# Side-chain replacements in a minibinder against a PilZ domain-containing protein

The target was a PilZ domain-containing protein.

Target sequence: MSKHKERRYYPRTKVKLPVVRMAGDDLVDGEIEDLSLGGAFIRCSAMPNGKDNFHMVISARGRLISITGEMAWKDVHKFNNKATFRGMGVRFSQILLGDRQFLRDVIAEHHKNKFIAWLPGRRKAHPKD

Starting binder: NSISFIELAQEVLNSLFNTFGLSDSDIRKAVRIFKVAQKIKKEDGNLEKLEKKVREKLPDSSEETIEKAIEVLKEFLEKLKQ

A model of the two together, with the target as the first chain:
């Protein structure tokens, strides 16, 4: 597989995974709504302070994954001349090697489960009443 | 050091997550309980107050689960002193 193909074919996978971001001594709850090996979209109510990298913990498949990331873009909803931060796109900057492989496995299993659920007519998906 | 705190916080969250179960909703409970310890540390570090607040936040949990959670938080507070 070519290097260019990997960069262009890192699609975001729709998921719903809990995430917790560290903000100083506080923890900010959030939810990942899409995920790739290089980043995620995180729905959360609190924007990162400043331009610094932040630490976050993702919960997936009964395991916590530690990631350092940075806000790449923000999702702001405007209503009646008020802007409300609703989430952000995050670029991953540091992941431990074991956690990176686990994240790859989570994404791969998500695609495998979608494929199996899409195959109608399989008898194990058709229990007799 | 902030790096040391991050590693300790992840260890505590892992321990609480395992204590409550392995569902994704249990990470939310773990965060809530972790914040109890942080607030107690900022106030006075009173371990009796810690136990009381943990029990208040886990009204539907077994006594075994509550006692394990309190033990995890006491170890966290002890390590922060070092």
């Amino acid at each position: 597989m070519s290097k260019h193909k990997e960069r262009r074919y890192y699609p975001r996978t729709k998921v719903k995974l809990p995430v917790v971001r560290m903000a100083g001594d506080d923890l900010v709850d959030g939810e990942i709504e899409d995920l790739s090996l290089g980043g995620a979209f995180i729905r959360c109510s609190a924007m990162p302070n400043g331009k610094d990298n932040f630490h976050m913990v993702i919960s997936a498949r009964g395991r916590l994954i530690s990631i350092t990331g940075e806000m790449a873009w923000k999702d702001v909803h405007k209503f009646n001349n008020k802007a409300t931060f609703r989430g952000m796109g995050v670029r991953f900057s540091q992941i431990l090697l074991g956690d990176r492989q686990f994240l790859r496995d989570v994404i791969a299993e998500h695609h495998k489960n979608k494929f199996i659920a899409w195959l109608p007519g399989r008898r194990k998906a058709h229990p007799k009443d | 050091n902030s790096i040391s705190f991050i590693e300790l916080a992840q260890e505590v969250l892992n321990s609480l997550f395992n204590t409550f179960g392995l569902s994704d909703s249990d990470i939310r409970k773990a965060v809530r309980i972790f914040k109890v310890a942080q607030k107690i540390k900022k106030e006075d570090g009173n371990l009796e107050k810690l136990e009381k607040k943990v029990r208040e936040k886990l009204p539907d949990s077994s006594e075994e689960t509550i006692e394990k959670a309190i033990e995890v938080l006491k170890e966290f507070l002890e390590k922060l002193k070092q």

All structures and binding outcomes described here were computed, and none was measured experimentally.

Design 1. D24H, R28M and K35E altered the binder's second helix. Asp24 had hydrogen-bonded to target Ser59, while Arg28 and Lys35 had formed salt bridges with target Asp29 and Asp26, respectively. Predicted affinity fell sharply, and the starting binder remained the incumbent. No reliable pose emerged, possibly because two positive charges facing an acidic stretch were removed together.

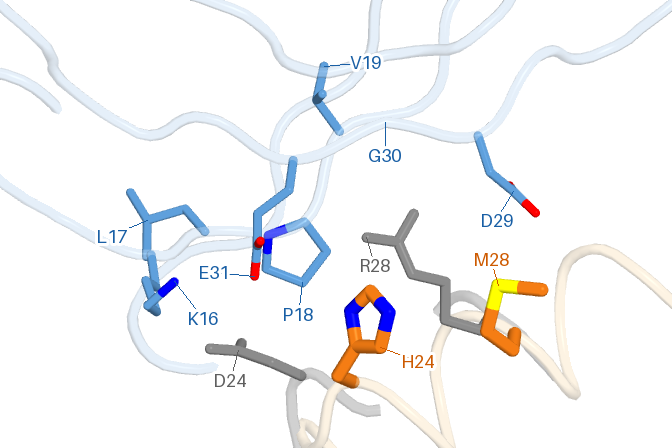
D24H and R28M overlaid on the earlier pose near target Pro18 and Asp29, with old side chains gray, new ones orange and target residues blue. Only one of the repeated predictions is pictured each time, with dashes for its possible hydrogen bonds; only those that persist from model to model count as bonds in the text.

Design 2. K35E was tested alone, removing the lysine that paired with target Asp26 and contacted Leu27. Predicted affinity was essentially unchanged, and the incumbent stayed. The binder shifted, bringing Glu35 against target Met22. This salt bridge therefore seemed dispensable, and K35E alone did not account for design 1.

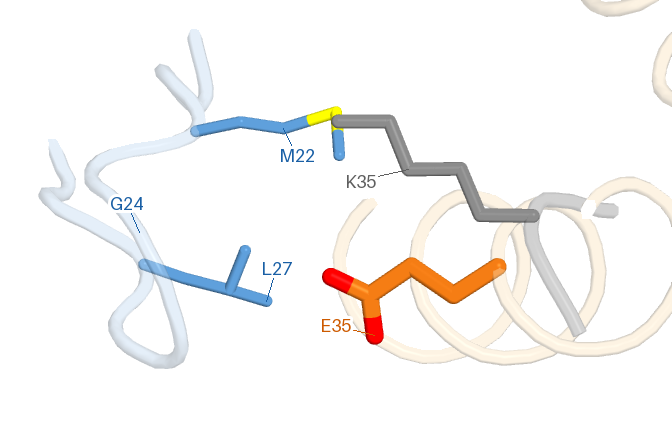
K35E near target Met22, Gly24 and Leu27, with the old binder overlaid on the new pose.

Design 3. F5L, A9L and N14L placed three leucines in the first helix. Phe5 had grazed target Gly24 and Asp25, Ala9 had rested on Met22, and Asn14 on Leu64. The design was predicted to bind much worse and was dropped. It could not be placed with confidence. Crowding of target Met22 by Leu9 was one possible cause, though it was not tested separately.

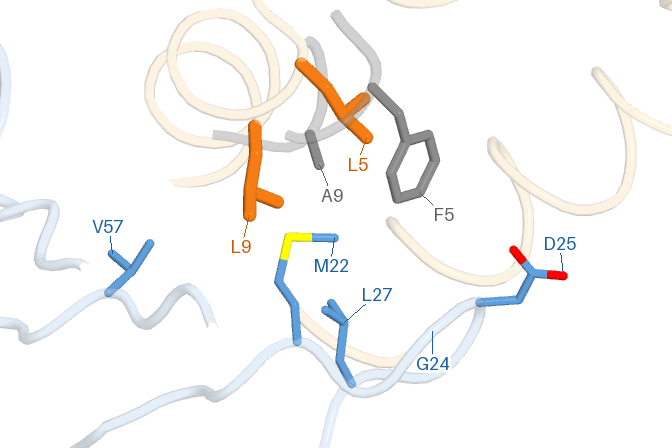
A9L and F5L near target Met22, Gly24, Asp25 and Leu27.

Design 4. F5K, D24E and V31A replaced the peripheral Phe5, the Asp24 bonded to target Ser59, and Val31, which lay against target Val20 and Leu27. This combination came out behind in the prediction and was discarded. Its pose was uncertain. Reduced nonpolar contact at binder position 31 or the longer acid at 24 may have contributed.

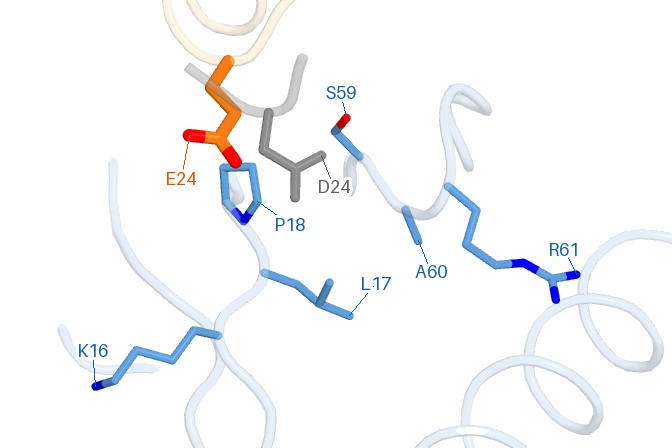
D24E near target Pro18, Ser59 and Ala60.

Design 5. Q10T shortened a first-helix residue that had hydrogen-bonded to target Ser66. Predicted affinity rose, making this the new incumbent. Thr10 bonded to target His55 instead, while binder Lys35 lost its salt bridge to Asp26. A compact hydroxyl-bearing side chain may have fitted this strand surface better than flexible glutamine.

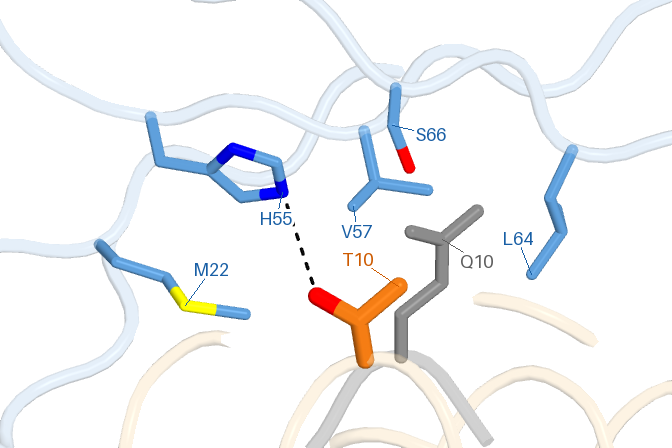
Q10T near target Met22, His55, Val57 and Ser66.

Design 6. I6P, S23D and L80R were added next. Ile6 had lain against target Met22 and His55, whereas Ser23, in a loop, and Leu80, in the fourth helix, had no persistent target contacts. The design was predicted to bind better, and all three replacements were carried forward. Pro6 kept both contacts, and Asp23 and Arg80 made no lasting ones. Binder Phe5 gained packing on target Gly24, and binder Asp24 on Ser59 and Ala60. Slightly closer seating may explain the gain, but no single replacement could be credited.

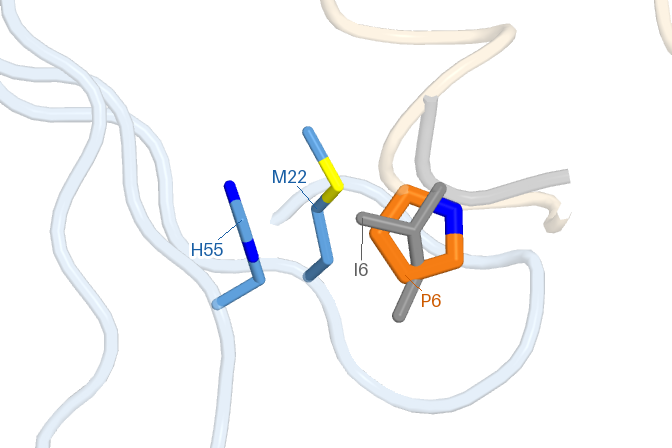
I6P beside target Met22 and His55.

Design 7. D24Y, R28Q and V31F changed the second helix. Asp24 had bonded to target Ser59 and the Gly62 backbone, Arg28 had paired with Asp29, and Val31 had touched Val20 and Leu27. The design came out far behind in the prediction, leaving design 6 as the incumbent. No dependable pose was found. Lost polar anchoring and the bulk of two new rings were both plausible causes.

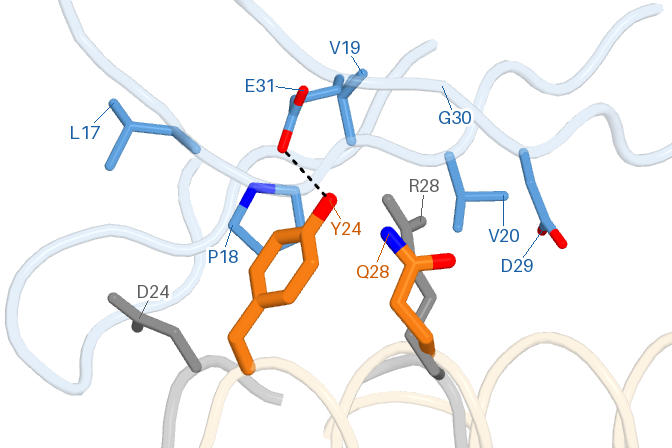
D24Y and R28Q near target Pro18, Val19, Asp29 and Glu31.

Design 8. D24E alone lengthened the acid that sat against target Pro18, Ser59 and Ala60 and bonded to Ser59 and Gly62. Predicted affinity fell, so aspartate was retained. Glu24 made no lasting contact, and binder Arg28 lost its salt bridge to target Asp29. Because charge was conserved, the site appeared sensitive to side-chain length.

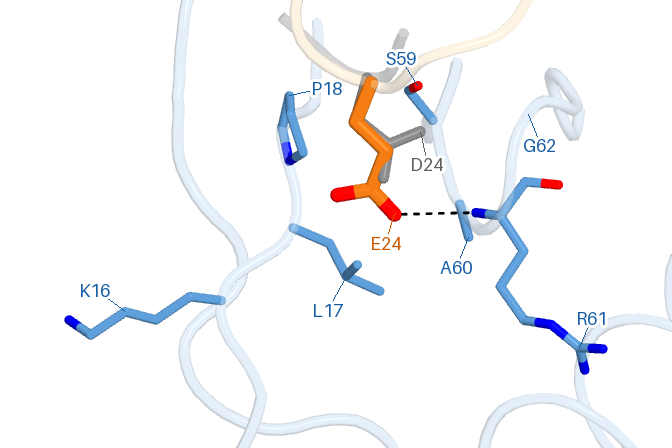
D24E near target Pro18, Ser59, Ala60 and Gly62.

Design 9. L13V shortened a first-helix residue that only brushed target Leu64 in the incumbent. The variant was predicted to bind much worse and was set aside. Val13 still brushed Leu64, but binder Asp24 lost its packing on Ser59 and Ala60 and its bond to Gly62. Local contacts did not explain so large an effect. Valine, which is less suited to helices, may have altered the binder's own packing.

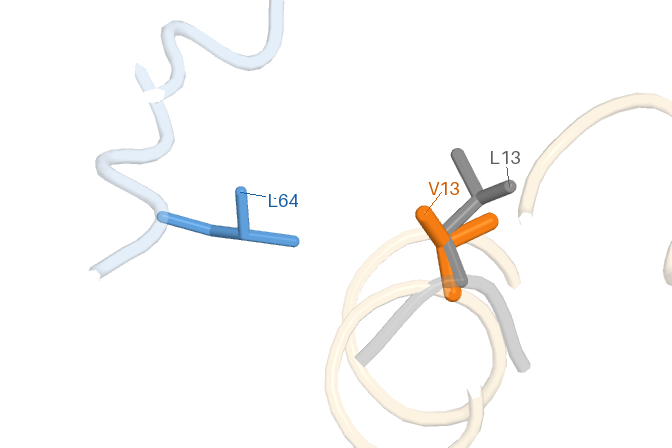
L13V beside target Leu64.

Design 10. F17N, D24N and R28N introduced three asparagines. Phe17 had covered target Gly62, Arg63 and Leu64, Asp24 had bonded to Ser59 and Gly62, and Arg28 had paired with Asp29. The design came out behind in the prediction and was not kept. Asn17 retained only Leu64, Asn24 had no stable contact, and Asn28 grazed Pro18. New salt bridges from binder Lys35 and Arg80 to target Asp29 and Asp25 apparently did not offset these losses.

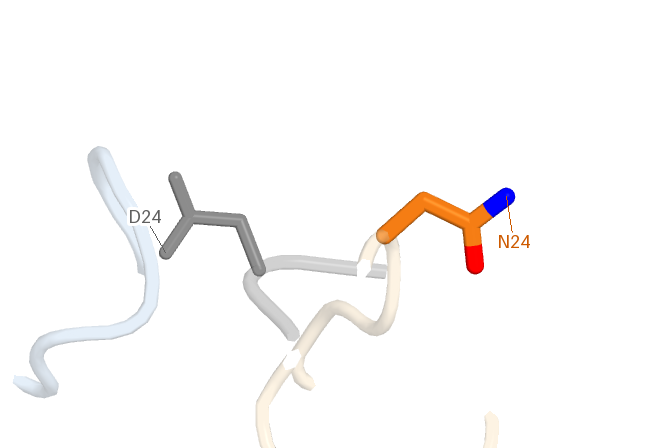
D24N with the old binder overlaid on the new pose and no target residue near enough to be drawn.

Design 11. L13E, D24S and I27F were combined. Leu13 had skimmed target Leu64, Asp24 had bonded to Ser59 and Gly62, and Ile27, in the second helix, had contacted Pro18, Val20, Ser59 and Leu64. Predicted affinity fell steeply, and the incumbent stood. No credible pose was obtained. Positions 13 and 24 had each proved sensitive alone, so the result said little about Phe27.

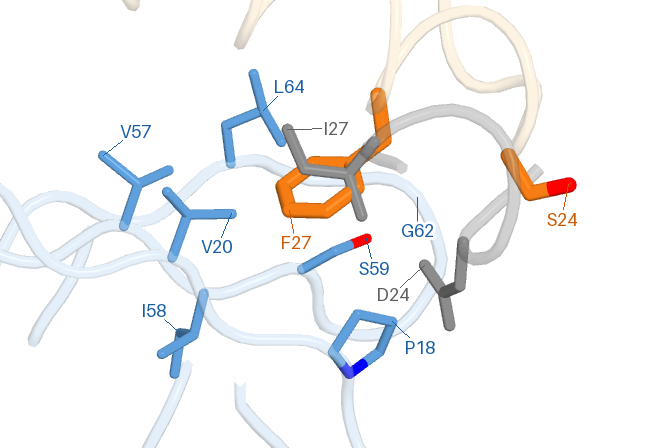
I27F and D24S near target Pro18, Val20, Val57, Ser59 and Leu64.

Design 12. F34Y added a hydroxyl to the second-helix ring resting on target Leu27. The design was predicted to bind far worse and was abandoned. The pose shifted: Tyr34 met target Met22, binder Pro6 lost that contact, and binder Phe5 moved to His55, Ser66 and Ile67. The polar hydroxyl may have been hard to accommodate at this nonpolar contact.

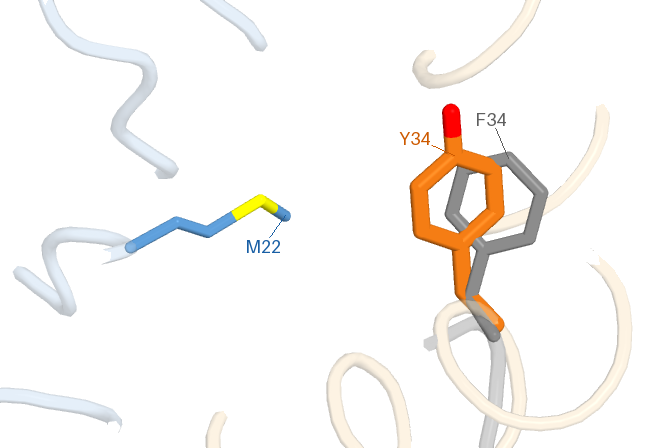
F34Y beside target Met22, with the old binder overlaid on the new pose.

Design 13. A9S, T10D and D24N came next. Ala9 had packed against target Met22, Thr10 now touched Met22, His55, Val57 and Ser66 only lightly, and Asp24 had bonded to Ser59 and Gly62. The design came out well behind in the prediction and was not adopted. In a shifted pose, Ser9 lost its contact and Asn24 kept only Pro18. Asp10 bonded to target Ser66 but approached Asp99, so charge repulsion may have compounded the losses.

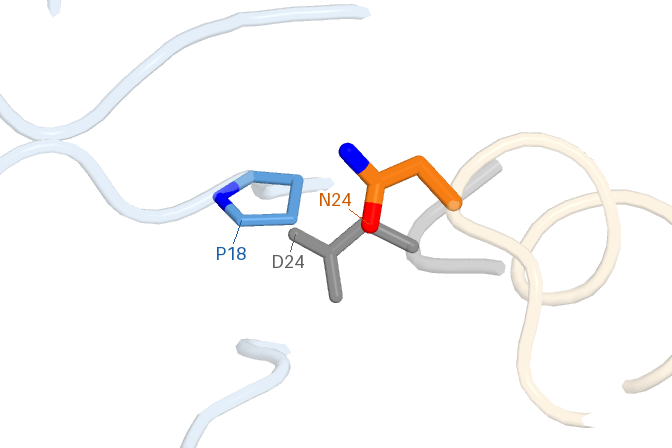
D24N beside target Pro18, with the old binder overlaid on the new pose.

Design 14. P6N, L22Y and F34L replaced Pro6, which contacted target Met22 and His55, the loop residue Leu22, which grazed Gly62, and Phe34, which lay on Leu27. The prediction was about level with the incumbent, which was retained. All three new residues kept those contacts, and binder Arg80 paired with target Asp25. Unlike tyrosine, leucine at position 34 preserved the Leu27 contact, consistent with a preference for a fully nonpolar side chain.

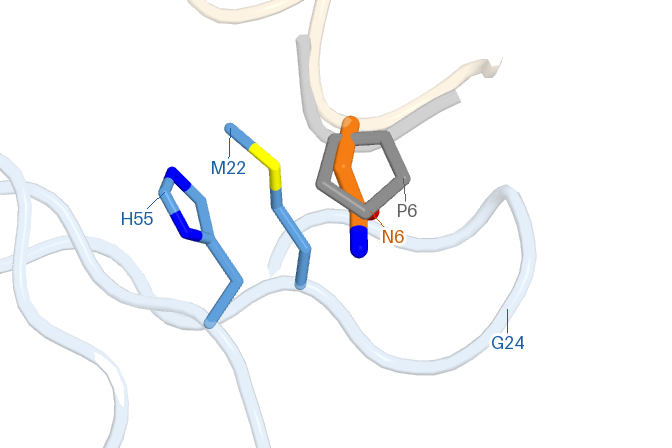
P6N near target Met22, Gly24 and His55.

Design 15. P6N, T10P and L13I changed first-helix residues facing target Met22 and His55 or, for Leu13, lightly touching Leu64. Predicted affinity dropped greatly, and none was kept. The binder had no well-defined pose. Asn6 had been tolerated in design 14, so likelier causes were a helix-breaking proline at position 10 or another β-branched residue at 13.

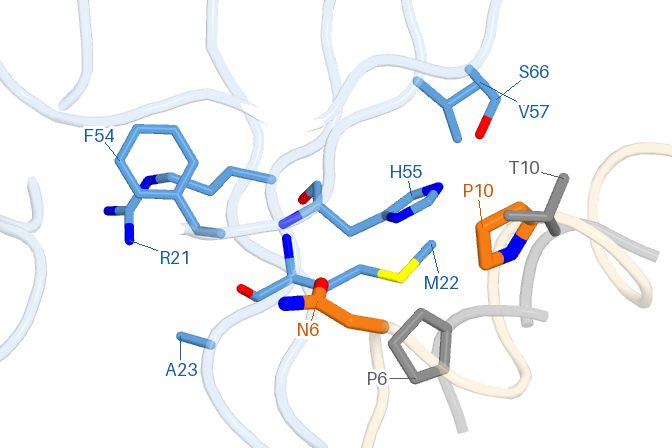
P6N and T10P overlaid on the earlier pose near target Met22, His55, Val57 and Ser66.

Design 16. I27F alone enlarged the residue lying on target Pro18, Val20, Ser59 and Leu64. It was predicted to bind better and became the incumbent. Phe27 kept all four contacts and added Val19 and Val57, suggesting that the ring covered this largely nonpolar strand surface more fully. Binder Arg28, Lys35 and Lys42 gained salt bridges to target Glu31, Asp29 and Asp26, respectively. Binder Asp24 lost some contacts, including its bond to Gly62, but still bonded to Ser59.

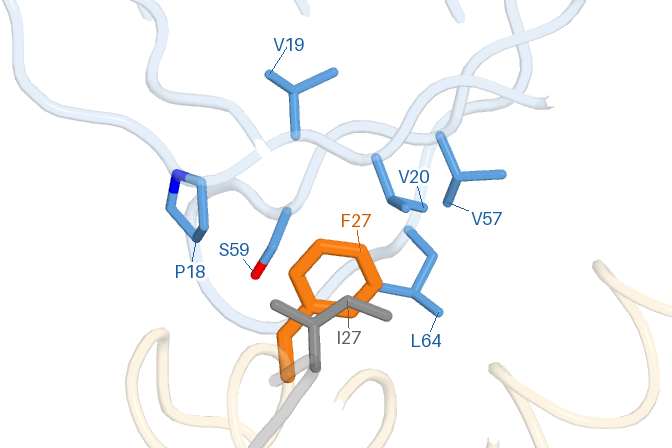
I27F among target Pro18, Val19, Val20, Val57, Ser59 and Leu64.

Design 16 was the best overall, carrying I6P, Q10T, S23D, I27F and L80R. It had a confidently modelled interface and was predicted to bind far better than the starting binder.

Final binder: NSISFPELATEVLNSLFNTFGLDDSDFRKAVRIFKVAQKIKKEDGNLEKLEKKVREKLPDSSEETIEKAIEVLKEFLEKRKQ

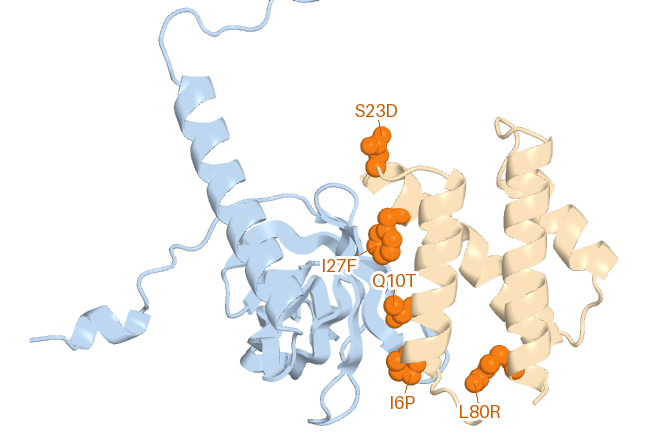
The final complex, with the target pale blue, the binder pale orange and side chains differing from the start shown as orange spheres.

The predictions favored nonpolar coverage of the target's strands by the binder's first two helices. At the center, phenylalanine at binder position 27 spanned target Pro18, Val19, Val20, Val57 and Leu64. Around it, Val31 met target Val20, Phe17 covered Gly62 to Leu64, Pro6 and the small Ala9 lay on Met22, and Phe34 rested on Leu27, where leucine also appeared acceptable. Leucine was preferred at binder position 13, and threonine over glutamine at 10.

At the rim, the predictions favored aspartate at binder position 24, bonded to target Ser59, since every design replacing it came out behind. Basic residues at 28, 35, 42 and 80 complemented target Glu31, Asp29, Asp26 and Asp25, although individual pairings varied and Lys35 was replaceable in the starting binder. The clearest changes to avoid were glutamate at 24, valine at 13 and tyrosine at 34. Proline or an acid at 10 and added bulk at 9 or 31 also looked unfavorable, but were tested only in combination.